Antibody substitutions against a molybdopterin synthase sulfur carrier subunit

Target, from Halioglobus japonicus: MIKVLFFGRVRESLDCAEQAVPFTSGLDLDALQQALIEEGGPSWGDVLTEENMIRAINHEVVDGNPELAEGDEVAFFPPVTGG

Starting antibody Fv: VH: EVQLVESGGGLIQPGGSLRLSCVVSGFTIDGEVLSWIRQAPGKGLEWVSVILTERLTFYADSVKGRFTISRDSSQNTLYLQMNSLRAEDTAVYYCARDGPDGMAWGQGTLVTVSS VL: DIQMTQSPSPLSASVGDRVTITCQASQDISNFLNWYQQKPGKAPKLLIHDASKLQAGVPSRFSGSGSGTDFTFTISSLQPEDIATYYCQQYYELDLTFGGGTKVEIK

Predicted structure:
């Protein structure tokens, strides 16, 4: 299982602080994100496809699309943009 | 019950340094979004800093390069290292947690920067 | 950063009056706005989140409305214990910003 956490306005928009996603071999971060959107529907798609969404794995911010491991924790934070 | 307790405030001269602590209970500090917010005497609330991960921190322009936010998971404690203090840094400093029940605040600790 | 403009400041009213405080954001922040009450010597207390949702235990005389850039906080019938300073705060961005505050006093 992958533990997924949502913070700030991501949490508020989704009305969800935490969700579990089954782990499968070869699962990567983009596929996890797509699985969340498929489960949650269009409103989750609007929130989670926002440009510059901050993504973290096991308390470290990631760039790109790494593969996940069983028991990983994934977090989504609102983007940070200049004004 | 979620609680945040600030400490480490006091009187310091301009140019000095202080480290504020915020001990938390009722939740584990790891993976939390935690902030420092300050209030100058008789003035409004001003955001100072936020920590998302150990490596992802943000600061108000007024404190960038002088203040450092950090945390120690083993002690369940949030820190604010304040260097090169100025008179305009005089304020009550609050720590706050963005959680599922909304923002929770500590009681604050007073920092006075004066000659 | 997002500027929050709050008015009036200060505000004087009588017990039983309807009190209205407004907050304007410098950009669209959807409904990501909080309202706080702060009494002297105390930490701010969250009253309303998501522009209009009351926190548990908050009296129903408090309400909030608005979306986008214009937000309103209302006390339907001012009580003596409502004397405080009220702040709006956006959380659309991680660098939170607050309105300047509205000190509510009894006439």
């Amino acid at each position: 299982m992958i533990k997924v956490l949502f913070f700030g306005r991501v949490r508020e928009s989704l009305d969800c602080a935490e969700q579990a996603v089954p782990f499968t071999s070869g699962l990567d971060l983009d596929a996890l994100q797509q699985a969340l959107i498929e489960e949650g529907g269009p409103s989750w798609g609007d929130v989670l496809t926002e440009e510059n969404m901050i993504r973290a794995i096991n308390h470290e911010v990631v760039d790109g699309n790494p593969e996940l491991a069983e028991g990983d924790e994934v977090a989504f934070f609102p983007p940070v943009t200049g004004g | 019950e979620v609680q945040l307790v600030e400490s480490g405030g006091g009187l310091i001269q301009p140019g000095g340094s202080l480290r504020l602590s915020c001990v938390v209970s009722g939740f584990t500090i790891d993976g939390e979004v935690l902030s420092w917010i300050r209030q100058a005497p008789g003035k409004g609330l001003e955001w100072v800093s936020v920590i998302l991960t150990e490596r992802l921190t943000f600061y108000a322009d007024s404190v960038k390069g002088r203040f450092t936010i950090s945390r120690d998971s083993s002690q369940n404690t949030l820190y604010l290292q304040m260097n090169s203090l100025r008179a305009e840094d005089t304020a009550v400093y609050y720590c706050a947690r963005d959680g599922p029940d909304g923002m929770a605040w500590g009681q604050g600790t007073l920092v006075t920067v004066s000659s | 950063d997002i500027q929050m403009t709050q008015s009036p400041s200060p505000l004087s009213a009588s017990v039983g009056d309807r009190v209205t405080i407004t907050c304007q954001a410098s950009q669209d922040i959807s409904n990501f706005l909080n309202w706080y009450q702060q009494k002297p010597g105390k930490a701010p207390k969250l009253l309303i989140h998501d522009a209009s949702k009351l926190q548990a235990g908050v009296p129903s005389r408090f309400s909030g409305s608005g979306s986008g850039t214009d937000f309103t906080f209302t006390i339907s019938s001012l009580q003596p214990e409502d004397i405080a300073t009220y702040y709006c705060q956006q959380y659309y961005e991680l660098d939170l910003t607050f309105g300047g505050g509205t000190k509510v006093e009894i006439k």

The site includes the target's charged Arg9, Arg11 and Glu12, a largely nonpolar patch of Phe7, Val61, Phe77, Pro78 and Val80, and nearby His59. Heavy-chain loops initially meet the patch, His59 and Arg11, while light-chain loops cover Arg9, Glu12, Pro78 and Val80. Residues marked heavy or light are the antibody's, numbered sequentially along each chain; all others are the target's. Every structure and every verdict on binding comes from a computed interface, not a measurement.

Problem: With the starting design as the current lead, how does heavy Asp98→Tyr/light Phe32→Glu fare?

Solution: It comes out behind in the prediction, with no reliable pose. Heavy Asp98, in CDR-H3, had a salt bridge to Arg11 and a hydrogen bond to the Gly8 backbone, and light Phe32 lay against Arg9. Losing either the charge or the ring could be responsible.

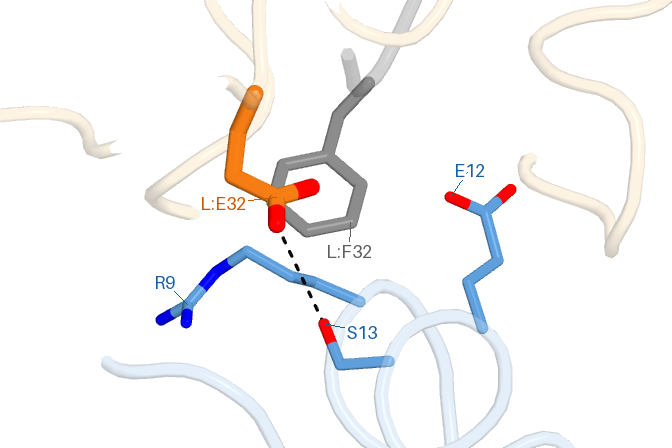
Light Phe32→Glu near Arg9, Glu12 and Ser13, with the old side chain gray, the new orange and target residues blue. The close-ups each come from a single predicted structure, whose polar contacts are dashed; the description keeps to bonds found in a majority of the models.

Problem: What follows from heavy Val33→Trp/light Phe32→Gln/light His49→Gly?

Solution: The prediction puts it behind and cannot place it confidently. Tryptophan may be too bulky where heavy Val33 met Phe7 and Phe77, but the light Phe32 ring is also gone. Light His49, in the framework, only grazed Glu12.

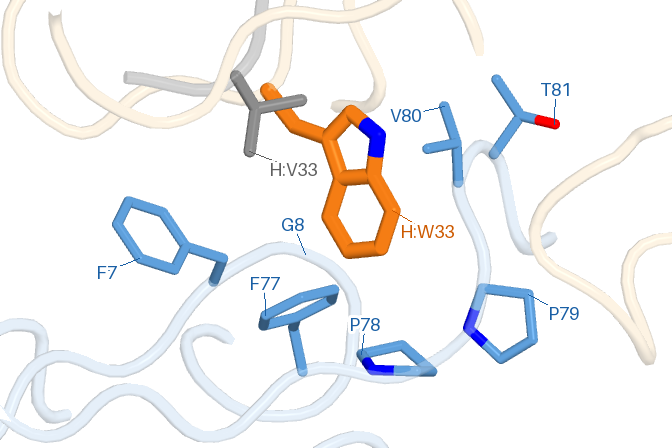
Heavy Val33→Trp near Phe7, Gly8 and Phe77.

Problem: What does heavy Leu56→Phe/heavy Phe58→Trp do in CDR-H2?

Solution: This design comes out ahead in the prediction and becomes the current lead. Heavy Phe56 keeps leucine's contacts with Ile54 and Val61 and adds Val80, which heavy Trp58 still covers. Light Phe32 now reaches Ser13, and light Leu94 gains a backbone hydrogen bond with Pro79. Fuller nonpolar packing may help, though neither substitution is tested alone.

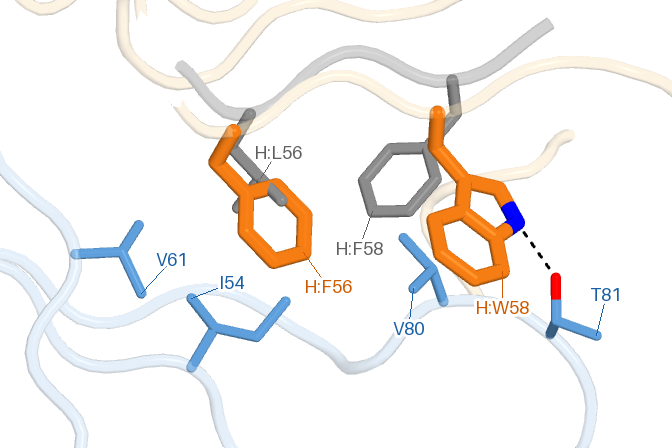
Heavy Leu56→Phe/heavy Phe58→Trp beside Ile54, Val61 and Val80.

Problem: How does light Phe32→Tyr/light Tyr92→His/light Glu93→Gly compare?

Solution: It falls far behind in the prediction. Light Phe32 and light Tyr92 both pressed on Arg9, the latter also hydrogen-bonding through its backbone, and light Glu93 touched Thr81. Disturbing the rings around the arginine may be costly, but no dependable pose shows how.

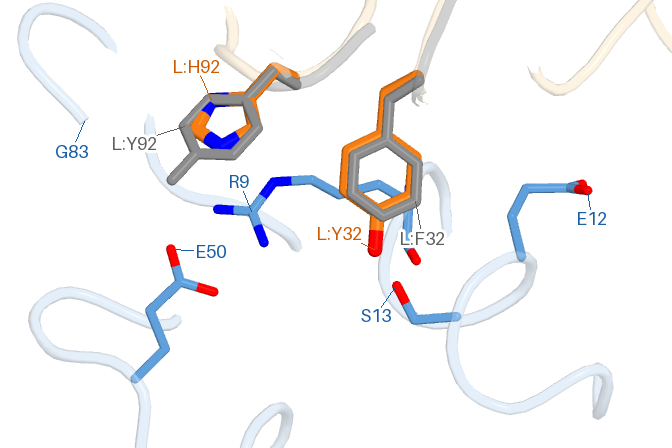
Light Phe32→Tyr/light Tyr92→His overlaid on the earlier pose, near Arg9, Glu12 and Glu50.

Problem: What about heavy Asp98→Gly/light Leu94→Ala?

Solution: Predicted binding lands far behind, and the pose is uncertain. Glycine cannot form the salt bridge to Arg11, and alanine offers less surface than the leucine that lay on Pro78 and Val80. Two separate anchors are probably weakened together.

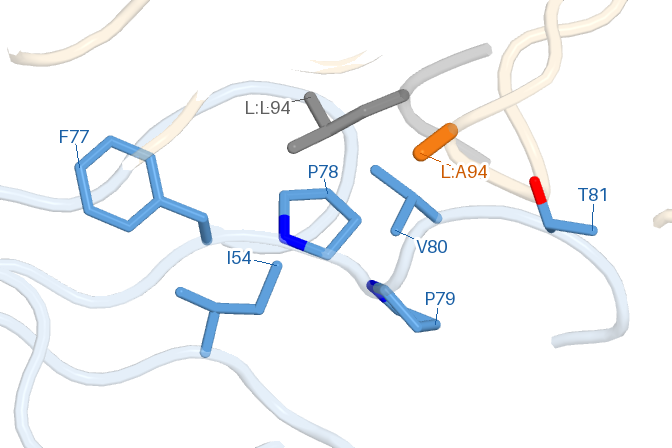
Light Leu94→Ala overlaid on the earlier pose, near Pro78, Pro79 and Val80.

Problem: Where does heavy Trp58→Ser/light His49→Asn stand?

Solution: It comes out about level in the prediction, so the current lead stays. Heavy Ser58 merely brushes Val80, Gly82 and Gly83, and light Asn49 grazes Glu12 as histidine did. Light Phe32 loses Ser13, but light Asp50 is no longer close to the like-charged Glu12. These effects may cancel, or a large ring at heavy 58 may matter little here.

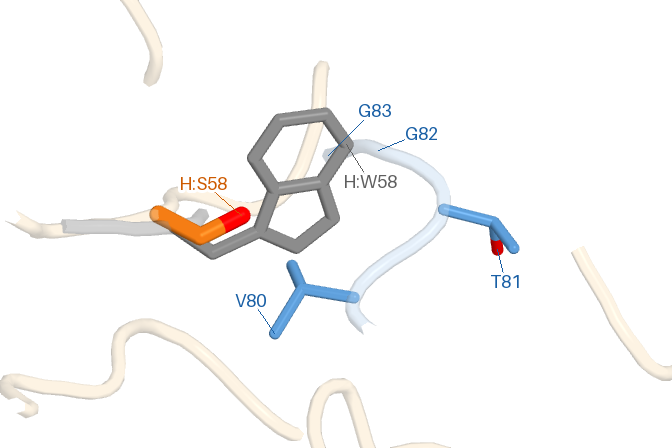
Heavy Trp58→Ser beside Val80, Gly82 and Gly83.

Problem: What is the effect of heavy Val33→Ile/light Tyr91→Asn?

Solution: The design comes out behind in the prediction, in a different pose. Light Tyr91 rested on Gly8, Arg9 and Glu12, whereas asparagine hydrogen-bonds to Asn52 and the Val80 backbone. Heavy Ile33 keeps Phe7 but trades Phe77 for Gly8 and Pro78. The new bonds apparently do not repay the rearrangement.

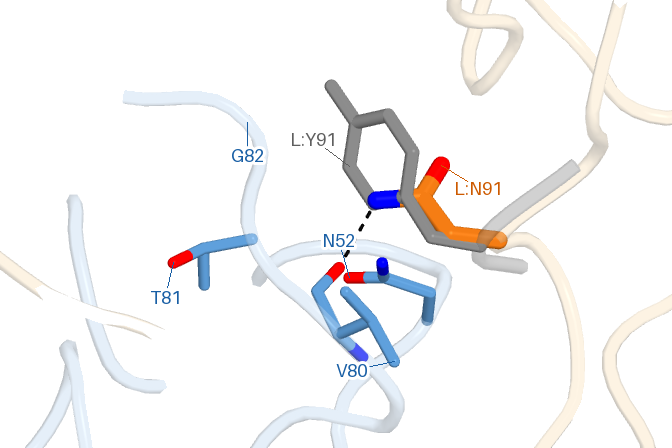
Light Tyr91→Asn near Asn52 and Val80, with the old binder overlaid on the new pose.

Problem: How does heavy Thr53→Ile/heavy Arg55→Lys/light Leu94→Ala perform?

Solution: It trails far behind in the prediction, without a trustworthy pose. Heavy Thr53 sat against His59 and Glu60, and heavy Arg55 formed a salt bridge with Glu60. Lysine keeps that positive charge, so suspicion falls more on the bulkier isoleucine or the shortened light 94.

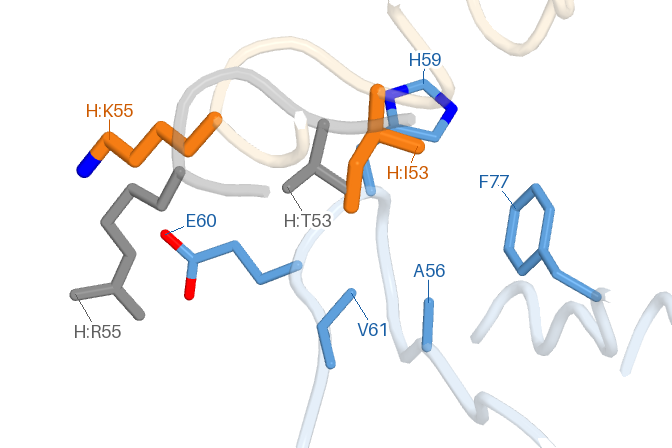
Heavy Thr53→Ile/heavy Arg55→Lys near His59 and Glu60.

Problem: And heavy Thr53→Tyr/light Tyr91→Leu?

Solution: This pair finishes behind in the prediction and has no convincing pose. Tyrosine may crowd the space by His59 that threonine occupied, while leucine removes the light-chain ring that lay on Gly8, Arg9 and Glu12.

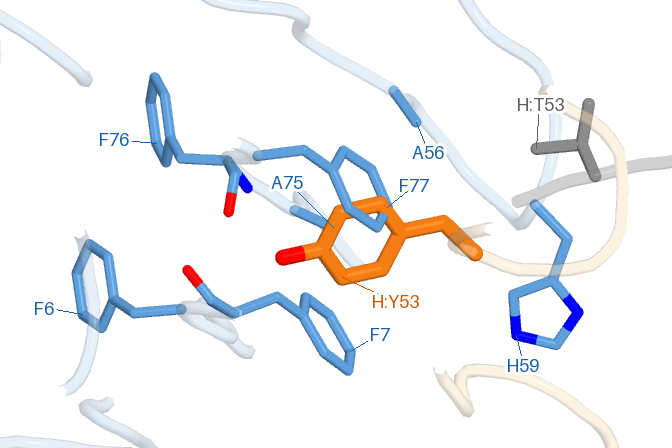
Heavy Thr53→Tyr overlaid on the earlier pose, near Phe7, His59 and Phe77.

Problem: What happens with heavy Gly31→Leu/light Tyr92→Gln/light Leu94→Phe?

Solution: The prediction leaves it behind, its placement unresolved. Heavy Gly31 only skimmed Phe7 and His59, whereas light Tyr92 held Arg9 and light Leu94 fitted against Pro78 and Val80. Added bulk or the lost tyrosine ring could explain the drop.

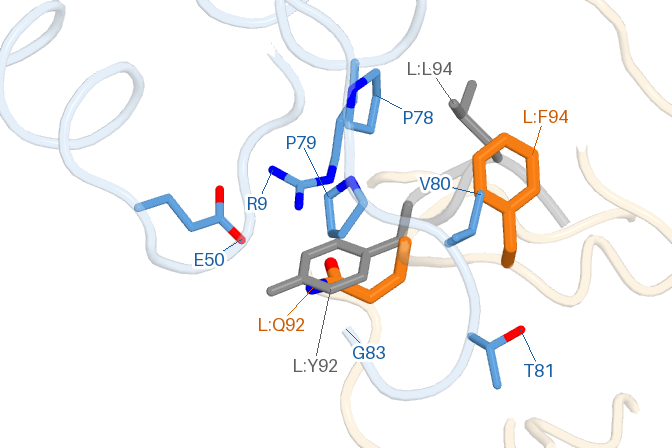
Light Tyr92→Gln/light Leu94→Phe overlaid on the earlier pose, near Arg9, Pro78 and Val80.

Problem: How does heavy Trp58→Phe/light Ser30→Lys/light Tyr91→His fare?

Solution: It comes out far ahead in the prediction and becomes the current lead. Where serine had no steady contact, light Lys30 forms a salt bridge with Glu50, despite lying near the positive Arg9. Heavy Phe58 covers Phe77 as well as Val80, while light His91 only brushes Arg9 and Glu12.

The pose shifts: heavy Glu32 and the heavy Gly31 backbone engage Arg11, and heavy Leu52 exchanges Ile54 for Phe7. Heavy Val33 loses Phe77, and heavy Thr53 loosens from His59. The new charge pairs plausibly help, but no single substitution can be credited.

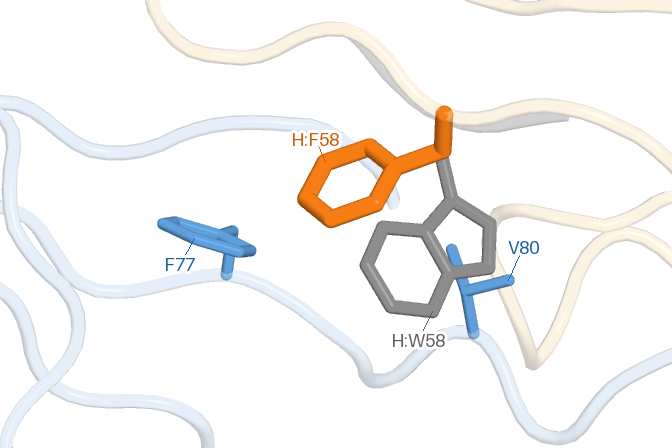
Heavy Trp58→Phe beside Phe77 and Val80, with the old binder overlaid on the new pose.

Problem: What does heavy Thr53→Gly/heavy Arg55→Tyr/heavy Phe56→Leu bring?

Solution: It moves ahead in the prediction and is carried forward. Heavy Gly53 grazes Phe7 and no longer His59, heavy Tyr55 lies on His59 as arginine did, and heavy Leu56 keeps His59 and Phe77 but loses Ala56. These contacts do not explain the gain, though smaller residues may let the loop settle.

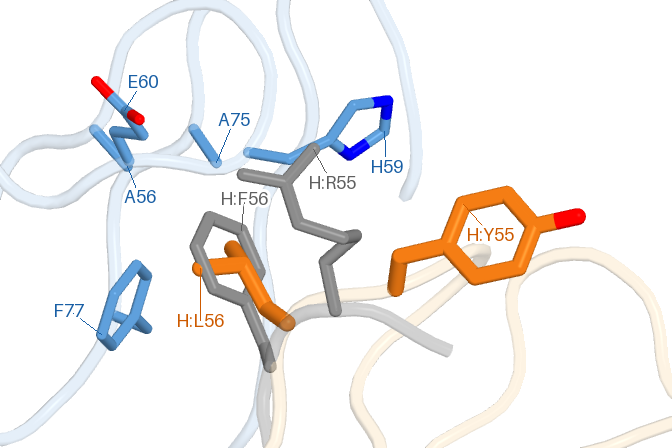
Heavy Arg55→Tyr/heavy Phe56→Leu near Ala56, His59 and Phe77.

Problem: How does heavy Tyr55→Ala/light Phe32→Tyr/light Asp95→Gly compare?

Solution: It drops far behind in the prediction. In a shifted pose, light 32 leaves Arg9 and Glu12, and the tyrosine hydrogen-bonds to Glu50 and the Glu51 backbone. Heavy Ala55 scarcely reaches His59. Light Gly95 loses aspartate's contact with Val80 and its hydrogen bonds to the Thr81 and Gly82 backbone, probably loosening the hold on the target's tail.

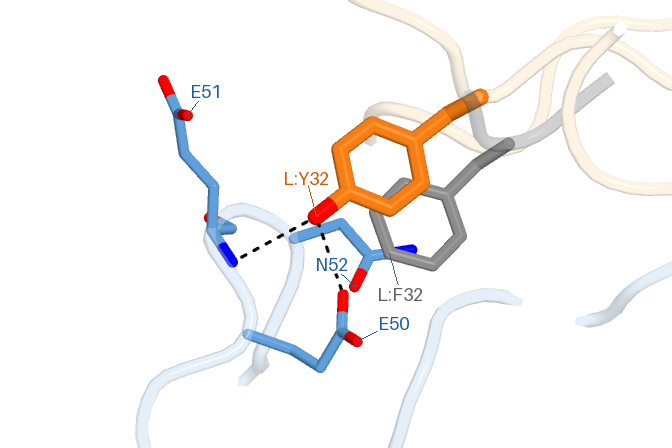
Light Phe32→Tyr near Glu50, Glu51 and Asn52, with the old binder overlaid on the new pose.

Problem: What comes of heavy Val33→Glu/heavy Tyr55→Arg?

Solution: The prediction places it ahead, making it the current lead. Valine lay against Phe7; heavy Glu33 instead forms a salt bridge with Arg11 and hydrogen-bonds to the Gly8 backbone. Heavy Asp98 also pairs with Arg11, though the heavy Gly31 bond is lost, and light Asp95 adds a hydrogen bond to Thr81. Since heavy Arg55 covers His59 just as tyrosine did, the extra negative charge is the likelier cause.

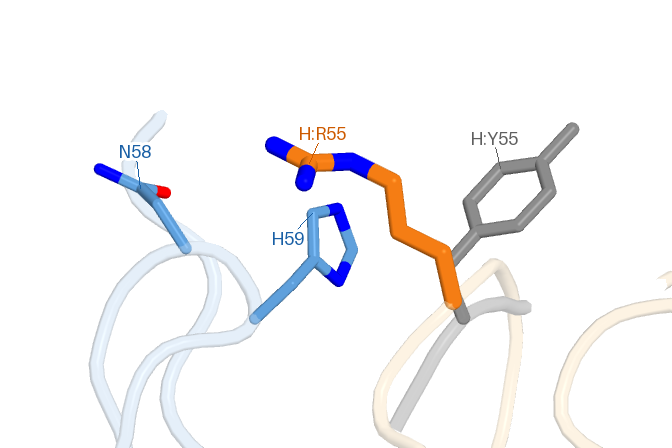
Heavy Tyr55→Arg beside Asn58 and His59.

Problem: Where does light Asn31→Tyr/light Phe32→Tyr/light Glu93→Gln land?

Solution: It ends up far behind in the prediction. Light 31 makes no steady contact either way, and light Gln93 loosens from Pro79. The pose shifts, light 32 leaves Arg9 and Glu12 for Asn52, and heavy Asp98 loses its bonds to Arg11. The recurring tyrosine at light 32 is suspect, although it never appears alone.

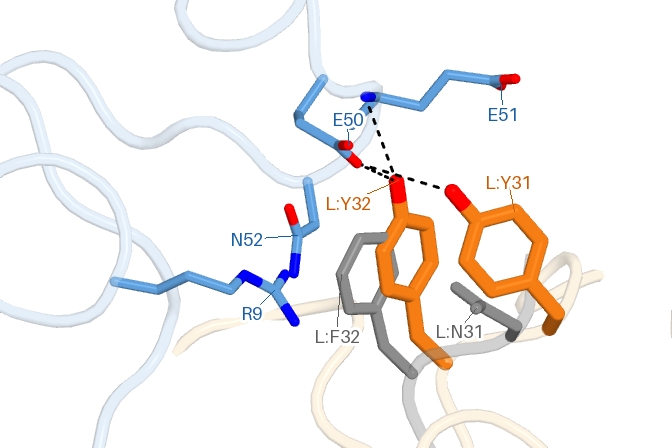
Light Asn31→Tyr/light Phe32→Tyr near Arg9, Glu50 and Asn52, with the old binder overlaid on the new pose.

Problem: What results from heavy Glu33→Val/light Tyr92→His?

Solution: It comes out far behind in the prediction. Light His92 keeps tyrosine's contacts with Arg9 and adds a hydrogen bond, but heavy Val33 gives up Arg11 and Gly8 for Phe7. Heavy Leu52 loses Phe7, heavy Phe58 loses Val61 and Phe77, and like charges approach, heavy Asp98 near Glu12 and light Lys30 near Arg9. This supports a role for the glutamate without clearing the histidine.

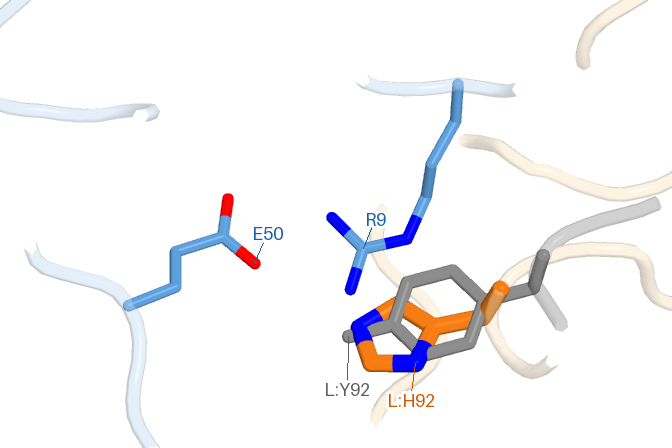
Light Tyr92→His near Arg9 and Glu50.

The best design overall is the one produced by heavy Val33→Glu/heavy Tyr55→Arg, far ahead of the start in the prediction and with a confidently modelled interface. Its net substitutions are heavy Val33→Glu/heavy Thr53→Gly/light Ser30→Lys/light Tyr91→His.

Its sequence: VH: EVQLVESGGGLIQPGGSLRLSCVVSGFTIDGEELSWIRQAPGKGLEWVSVILGERLTFYADSVKGRFTISRDSSQNTLYLQMNSLRAEDTAVYYCARDGPDGMAWGQGTLVTVSS VL: DIQMTQSPSPLSASVGDRVTITCQASQDIKNFLNWYQQKPGKAPKLLIHDASKLQAGVPSRFSGSGSGTDFTFTISSLQPEDIATYYCQQHYELDLTFGGGTKVEIK

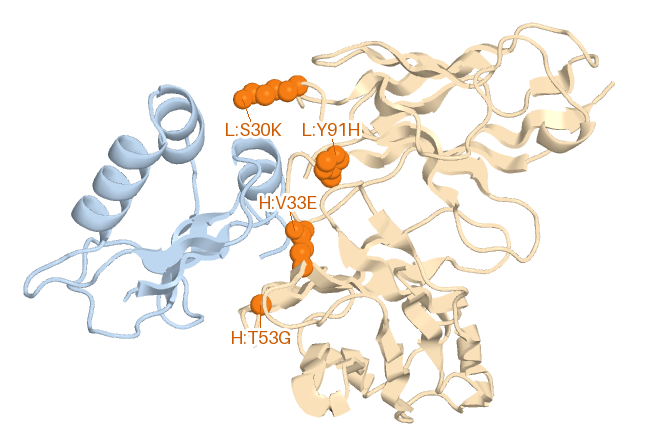
The final complex, target pale blue and binder pale orange, with side chains that differ from the start as orange spheres.

The predictions favor complementary charges around a nonpolar core: acidic heavy 33 and heavy 98 for Arg11, and lysine at light 30 for Glu50. Phe7, Val61, Phe77, Pro78 and Val80 suit the moderate hydrophobic side chains of heavy Leu52, heavy Leu56, heavy Phe58 and light Leu94. Arg9 suits the rings of light Phe32 and light Tyr92, the target's tail suits hydrogen bonds from light Asp95, and His59 accepts arginine or tyrosine at heavy 55.

They disfavor designs that enlarge heavy 53, remove the acids facing Arg11, resize light Leu94, replace light Phe32 or light Tyr92, or put asparagine or leucine at light 91. Because substitutions always come in groups, each of these preferences remains an inference.